# Reading a nanobody interface on a bacterial DUF433 protein

Our target, a bacterial DUF433 domain-containing protein: MAARSAAGPSLHDLASLVPEVRTVSSRAVIHSDPEILGGTPVFVGTRVPAQALIDYFEGGHSLVEFLEDFPSVKREQAIAALELAKEALLSGATASR

Our starting nanobody: QVQLQESGGGLVQAGGSLRLSCTASGRTSDLPAMGWFRQAPGKDREFVAAIILKYGVADNAGSVKGRFTISRDNAKNTVYLQMNSLKPEDTAVYYCAARDFSPSGGRREYDYWGQGTQVTVSS

The two are predicted to dock like this:
């Protein structure tokens, strides 16, 4: 029954739904540009491949070590990349290729 | 297992340039990354630059951005630090370091270190 008066609006809006995060969105952290490493996906604002983060983990190194070597990459960008990888893995159909 | 040998340090006037070299010997096929650090007297060692040898991808500390460039010559197992526009505050012992990506266990620091080379920038 959809009789709920959903017009209730955004009264709980700005005050209750805030965290207005003024930091870089997690969705804007990886991109491909043909002029950067032949289109290899990199962290935005850098020439650092997103793959390098995975290579560090596979080599037994931590996120902290990666960020120490690539200070142009922000911690939130690296976390956002891991969230993208998680989404790809958990989506099933595209990750199973 | 891996030895790192720095060279190219010395005395240079402010505004001048130097190129440091670091040659790796021993078991080098599993060295995915190398970097440069520096330590001034009485200060903590600080990161300068790193490069992933396979991709040639590099990054550097903000304090040297635009002045220092790390590069590699994989045929010689050598990385370079080109230091331009040198300032007296760049005076330090510069160390080469390498990460080992072999699956021998988790590491939280660079696995191999050179002996260091002195860079002195006079005003």
């Amino acid at each position: 029954m959809a009789a709920r008066s959903a017009a209730g609006p955004s009264l709980h809006d700005l005050a209750s739904l805030v965290p207005e995060v003024r930091t870089v969105s997690s969705r804007a952290v990886i991109h491909s540009d043909p002029e950067i490493l032949g289109g290899t996906p990199v962290f935005v604002g850098t020439r650092v491949p997103a793959q390098a983060l995975i290579d560090y983990f596979e080599g037994g190194h931590s996120l902290v070590e990666f960020l120490e070597d690539f200070p142009s990459v922000k911690r939130e960008q690296a976390i956002a990349a891991l969230e993208l990888a998680k989404e790809a893995l958990l989506s099933g159909a595209t990750a199973s290729r | 297992q891996v030895q790192l040998q720095e060279s190219g340090g010395g005395l240079v006037q402010a505004g001048g340039s130097l190129r440091l070299s670091c040659t790796a010997s021993g078991r080098t096929s599993d060295l995915p990354a190398m970097g440069w650090f520096r330590q001034a007297p009485g200060k903590d060692r600080e990161f300068v630059a790193a490069i992933i040898l396979k991709y040639g991808v590099a990054d550097n500390a903000g304090s040297v951005k635009g002045r220092f460039t790390i590069s590699r010559d994989n045929a010689k197992n050598t990385v370079y630090l080109q230091m331009n526009s040198l300032k007296p505050e760049d005076t330090a012992v510069y160390y080469c370091a390498a990460r080992d990506f072999s699956p021998s266990g988790g590491r939280r620091e660079y696995d191999y270190w050179g002996q260091g080379t002195q860079v002195t920038v006079s005003s």

Let's get to know the site. The target's helices contribute A52, D55, Y56, G59, E65, E68 and D69, and its loops add L37, R47, V48, P49, H61, F70 and P71. So we have acidic side chains alongside rings and other hydrophobic groups.

The nanobody meets this surface mainly with two loops. In CDR2, I52 rests against target F70, Y55 hydrogen-bonds to target D55, and V57 and D59 reach the target's loops. In CDR3, R99 pairs with target acids, while F101 lies against target Y56, G59 and H61. Numbering runs sequentially along each chain, with no antibody scheme.

All the structures and binding effects you will meet are computed, and none is measured. In each round, a script mutates the best design so far.

## Round 1: D59→T

The D59→T variant shows a loss of predicted affinity. In CDR2, the aspartate lies against target F70, P71 and S72, hydrogen-bonding to the serine's side chain and backbone. Threonine branches close to the backbone and may fit that spot poorly, though the variant has no reliable placement for us to check. We keep the starting design.

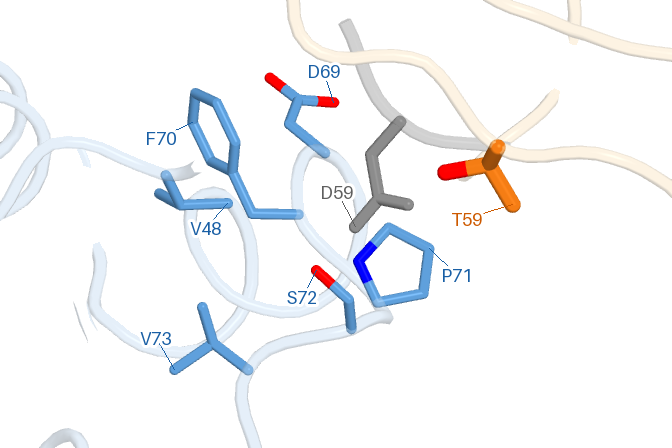
Binder D59→T near target F70, P71 and S72, with the old side chain gray, the new one orange and target residues blue. Dashes in these pictures mark polar contacts in a single prediction; only those that persist from model to model count as bonds in the text.

## Round 2: D30→S, D100→T and D111→L

Together, D30→S, D100→T and D111→L make the binder less sticky in the prediction. D30, in CDR1, has no lasting contact. In CDR3, D100 bonds to target H61 through its backbone, and D111 only grazes that histidine. The variant's position is uncertain and we cannot single out a cause, so we carry none forward.

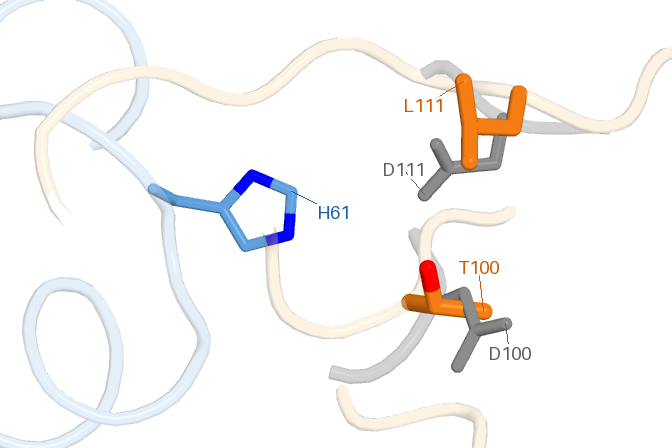
D100→T and D111→L near target H61, overlaid on the earlier design's pose.

## Round 3: R99→E

With R99→E, computed affinity falls far below the best design so far. This CDR3 arginine forms salt bridges with target E65 and D69, bonds to the E65 backbone and leans on Y56 and H61. Glutamate puts a negative charge beside those acids, so repulsion is a reasonable inference. No convincing complex emerges, and R99 stays.

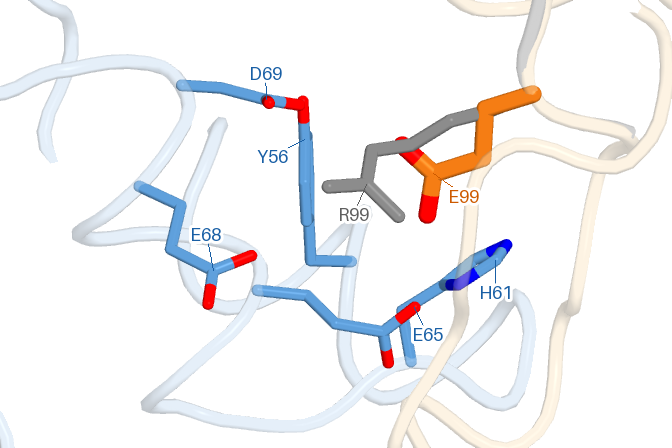
R99→E, overlaid on the earlier pose, among target Y56, H61, E65, E68 and D69.

## Round 4: D59→M, R107→Y and R108→Y

Combining D59→M, R107→Y and R108→Y brings a large loss of predicted affinity. Methionine cannot reproduce the aspartate's bonds to target S72. The CDR3 arginines only brush the region around target E65, but their charge may still suit this acidic surface. Without a trustworthy pose we cannot divide the blame, and we discard the set.

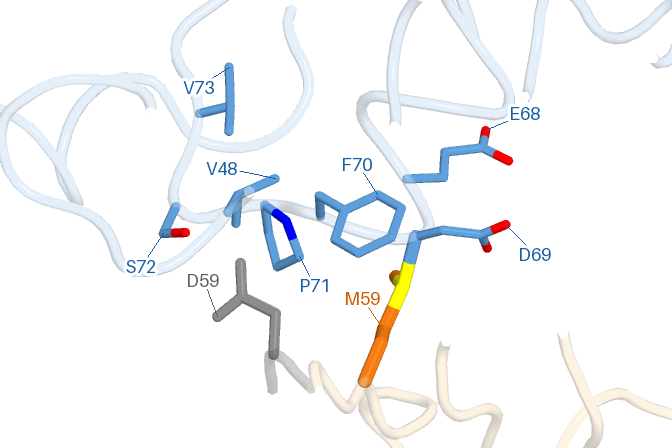
D59→M beside target D69, F70, P71 and S72.

## Round 5: V57→L

V57→L is expected to loosen the binder's hold. This CDR2 valine nestles against target L37, V48 and P49. Leucine is also hydrophobic, but it is longer and branches differently, so it may crowd the patch. That remains a guess, because the variant is not placed with confidence. We keep valine.

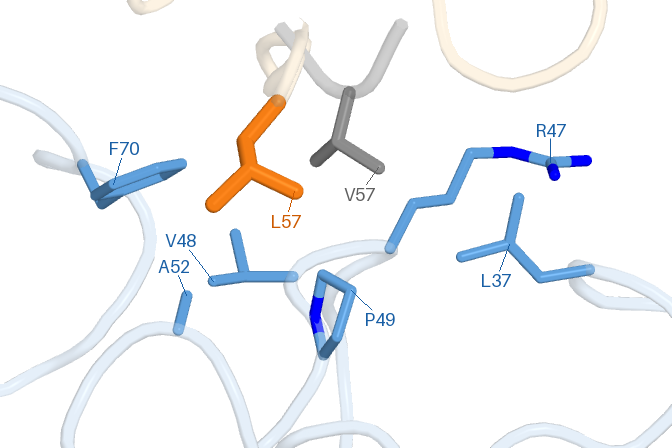
V57→L facing target L37, V48 and P49.

## Round 6: F101→R

For F101→R, computed affinity stays about level with the best design so far. The CDR3 ring covers target Y56, G59 and H61, whereas arginine just skims G59. Binder E109 also loses its backbone hydrogen bond to target E65. The contacts don't explain why this costs so little. With no gain, F101 remains.

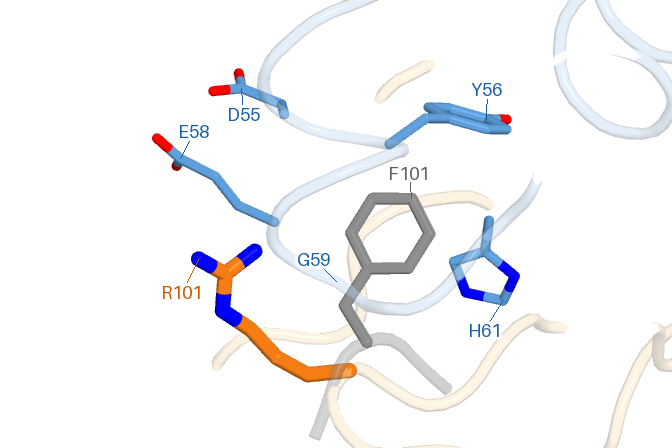
F101→R near target D55, Y56, G59 and H61.

## Round 7: R99→Q

The R99→Q variant suffers a large drop in predicted affinity and has no dependable pose. Glutamine can hydrogen-bond, but it is shorter than arginine and cannot form salt bridges with target E65 and D69. Since even a neutral replacement fares badly, repulsion alone cannot account for round 3. Arginine's charge and reach probably both matter, and we retain it.

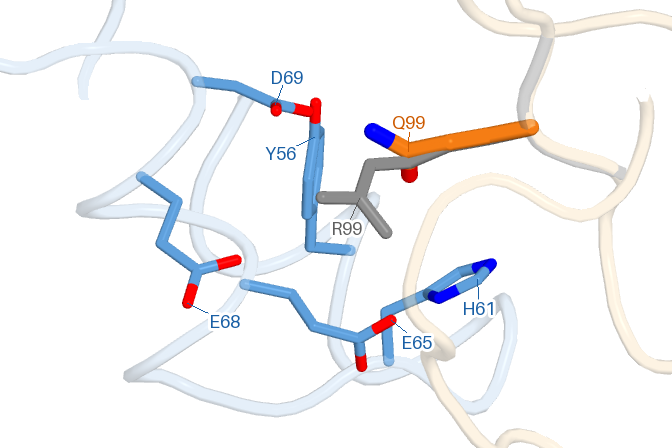
R99→Q, overlaid on the earlier pose, near target Y56, H61, E65 and D69.

## Round 8: D59→F, R99→L and G105→Y

D59→F, R99→L and G105→Y leave the binder less sticky, by prediction. Phenylalanine cannot make the side-chain bonds to target S72, leucine cannot pair with the acids, and tyrosine adds bulk where a CDR3 glycine grazes target G60. Losing R99 is a natural suspect, but nothing is isolated here and the pose is unresolved. We still have our starting design.

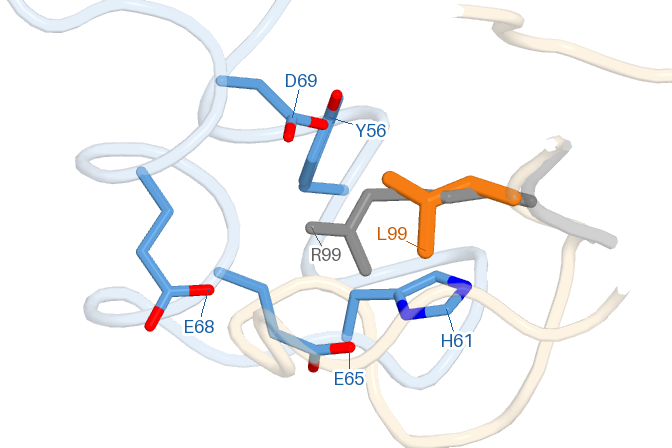
R99→L, overlaid on the earlier pose, with target Y56, H61, E65 and D69.

## Round 9: P32→H, D59→N and S102→Y

With P32→H, D59→N and S102→Y, computed affinity improves on the best design so far. In CDR1, where proline had no steady partner, histidine rests against target Y56 and hydrogen-bonds to it. N59 stays against target P71 but gives up F70 and the bonds to S72, so those are evidently dispensable here. In CDR3, S102 had skimmed target G59, and Y102 now skims H61.

Notice that the whole binder shifts. Its K54 gains a salt bridge to target D55, its I52 reaches target D69, and its Y55 meets target A52. Meanwhile, binder F47 and A50 let go of target D69, and F47 also leaves P71. We cannot credit any single mutation, and all three go forward.

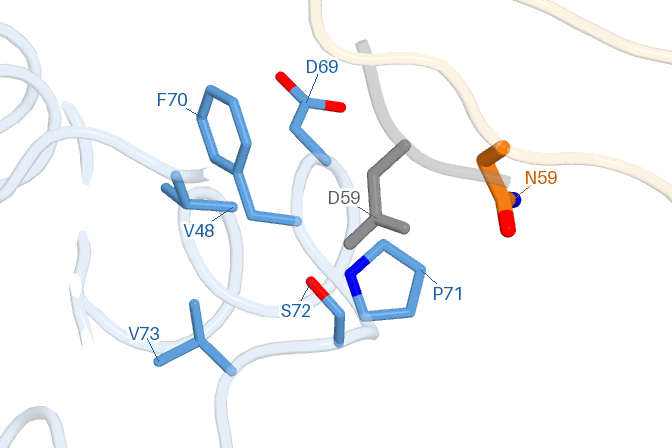
D59→N alongside target D69, F70, P71 and S72.

## Round 10: H32→K

The H32→K variant shows a large loss of predicted affinity. Histidine offers target Y56 both a flat ring and a hydrogen bond, a pairing that flexible, charged lysine probably cannot match. The binder no longer settles into a credible pose, so we keep H32.

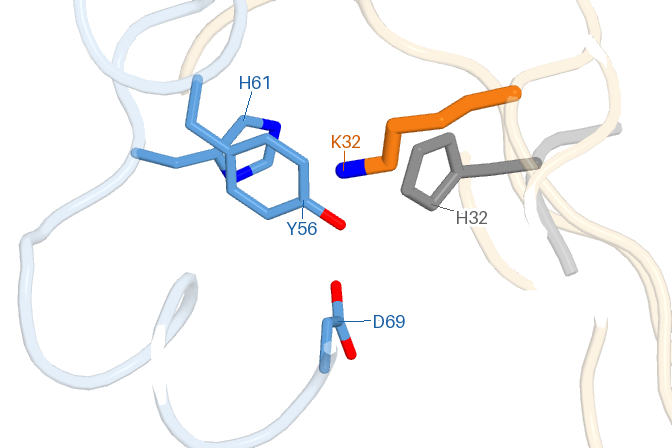
H32→K near target Y56, H61 and D69.

## Round 11: D100→T

On its own, D100→T makes the modelled binder stickier. In the shifted pose, neither residue steadily touches the target. Nearby, however, binder Y102 now lies against target H61 and hydrogen-bonds to the backbone of G59. Threonine may help shape CDR3, or removing a negative charge may suit the acidic site. This mutation was part of the losing set in round 2, on a different background, so a group's result need not apply to each member. We adopt T100.

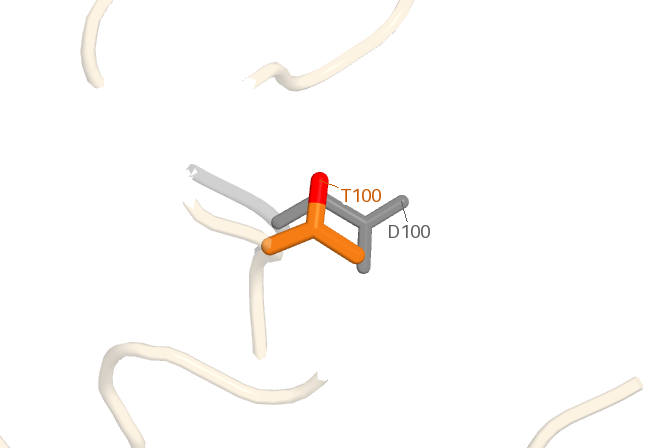
D100→T, with no target residue close enough to be drawn.

## Round 12: F101→Q

For F101→Q, computed affinity barely departs from the best design so far. Like phenylalanine, glutamine lies against target Y56 and H61, and it hydrogen-bonds to H61, as phenylalanine's backbone did. Binder Y102 loses its packing against target G59. A ring seems optional here if the side chain covers similar ground, but we gain nothing and keep F101.

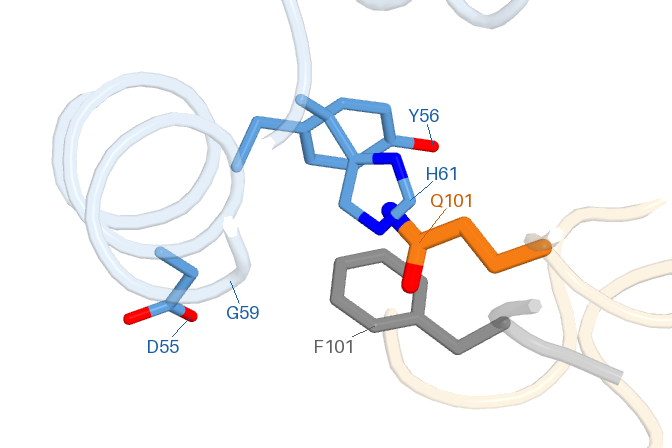
F101→Q beside target D55, Y56, G59 and H61.

## Round 13: I52→V

The I52→V variant loses predicted affinity. Both side chains touch target D69 and F70, so the partners are unchanged. Valine is one carbon smaller, and presumably fills the space between CDR2 and the target less completely. We stay with isoleucine.

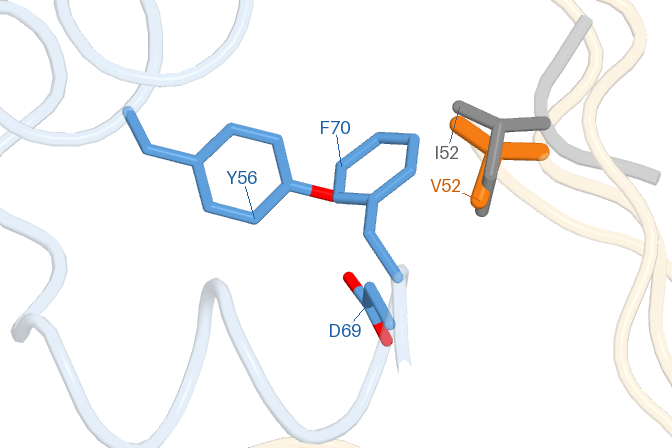
I52→V facing target Y56, D69 and F70.

## Round 14: Y55→F, N59→F and Y102→T

Y55→F, N59→F and Y102→T are predicted to make the binder much less sticky. Y55 lies against target P49, A52, D55 and F70, and phenylalanine lacks its hydroxyl for bonding to D55. F59 brings bulk where asparagine meets target P71. T102 removes the tyrosine that covers target G59 and H61 and bonds to the G59 backbone. Any of these could matter, and the pose is too uncertain to tell. We keep none.

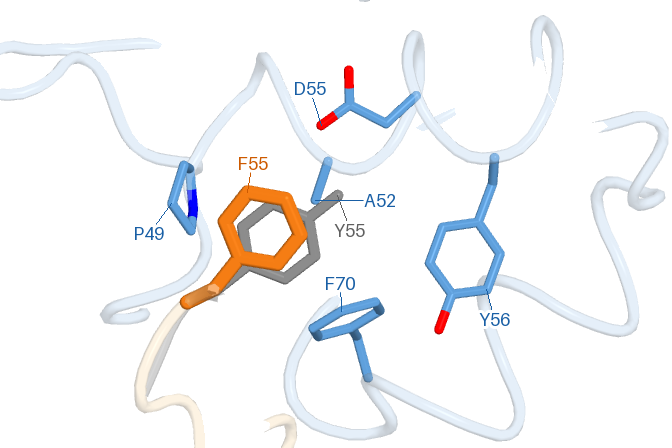
Y55→F, overlaid on the earlier pose, near target P49, A52, D55 and F70.

## Round 15: H32→K

H32→K, now in the design carrying T100, sends computed affinity far below the best design so far. As in round 10, histidine's ring contact and hydrogen bond with target Y56 give way to an unresolved complex. The repeat suggests that a positive charge cannot stand in for that fit. H32 stays.

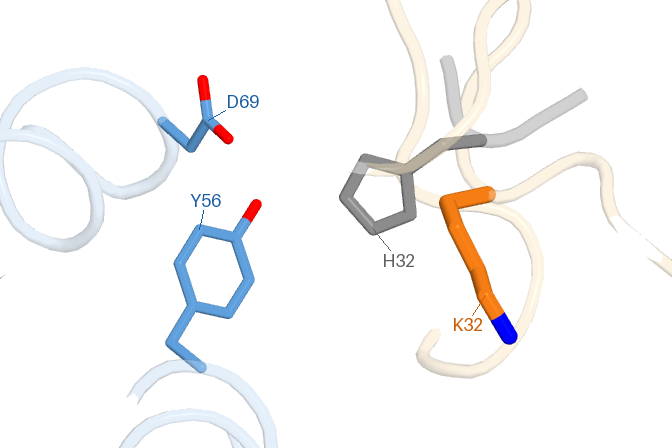
H32→K with target Y56 and D69.

## Round 16: I52→F

The I52→F variant gains predicted affinity. Its partners are still target D69 and F70, but a ring offers them more surface. Elsewhere, binder F101 picks up packing against target D55 as binder Y55 gives it up. Valine, isoleucine and phenylalanine rank in order of size, which suggests that filling this space pays. We carry F52 forward.

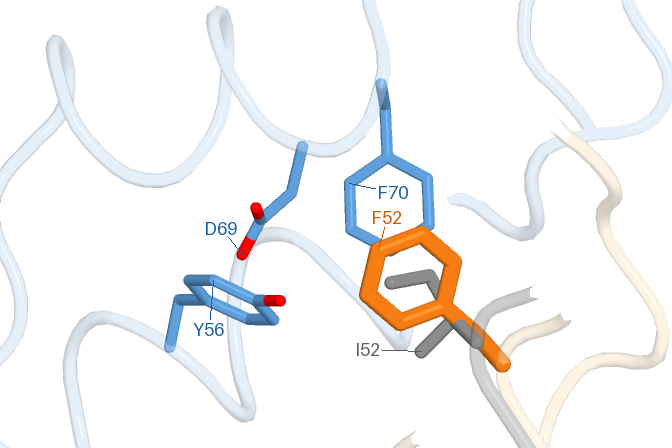
I52→F next to target Y56, D69 and F70.

## Round 17: F101→R

This time, F101→R renders the modelled binder less sticky. Arginine keeps the backbone hydrogen bond to target H61 but loses the ring's packing against D55, Y56 and H61. Binder Y102 lets go of target G59 and binder R107 leaves target E65, although binder Y55 regains its packing against target D55. The same mutation was about neutral in round 6, so perhaps F101 now supports neighboring contacts that it did not then. We retain it.

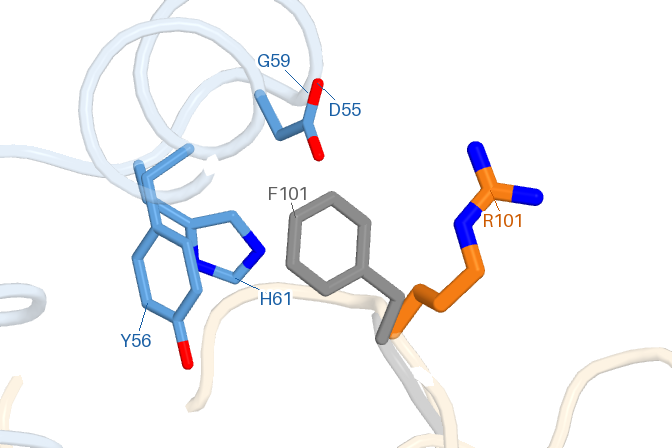
F101→R among target D55, Y56, G59 and H61.

## What the predictions favor

Our best design overall comes from round 16 and carries P32→H, I52→F, D59→N, D100→T and S102→Y. Its predicted binding is far better than the starting design's, and its interface is modelled with confidence.

Here is its sequence: QVQLQESGGGLVQAGGSLRLSCTASGRTSDLHAMGWFRQAPGKDREFVAAIFLKYGVANNAGSVKGRFTISRDNAKNTVYLQMNSLKPEDTAVYYCAARTFYPSGGRREYDYWGQGTQVTVSS

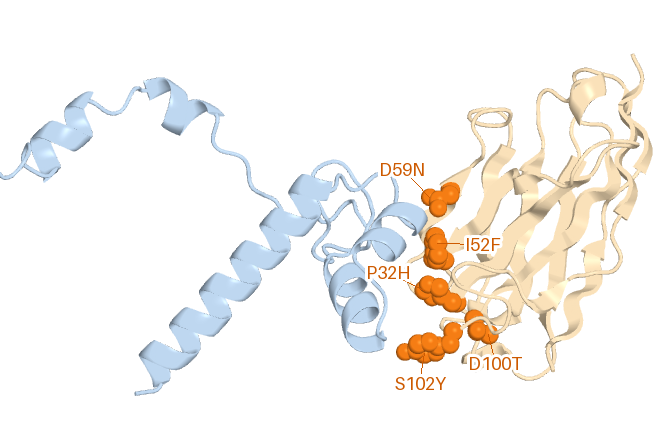
The final complex, with the target pale blue, the binder pale orange and side chains that differ from the start as orange spheres.

So what does this target want? At its acids, the predictions favor well-placed positive charges. Binder R99 pairs with target D69, R108 with E68 and D69, and K54 with D55, while R107 rests against E65. Of these, only R99 is tested alone.

Around target V48, P49 and F70, they favor hydrophobic groups of the right size: a large ring at binder position 52 and a compact valine at 57. Binder Y55 adds a ring with a hydroxyl for target D55, and N59 offers a small amide that touches target P71 and bonds to the D69 backbone.

Around target Y56, G59 and H61, they favor rings and hydrogen bonds, supplied by binder H32, F101 and Y102. Glutamine does about as well at 101, and threonine is preferred to aspartate at 100, apparently indirectly.

The predictions argue against replacing R99, putting lysine at 32, shrinking 52, using leucine at 57 or threonine at 59, and placing arginine at 101 in the refined interface. Bulky hydrophobic residues at 59 also warrant caution, though they appear only in combinations.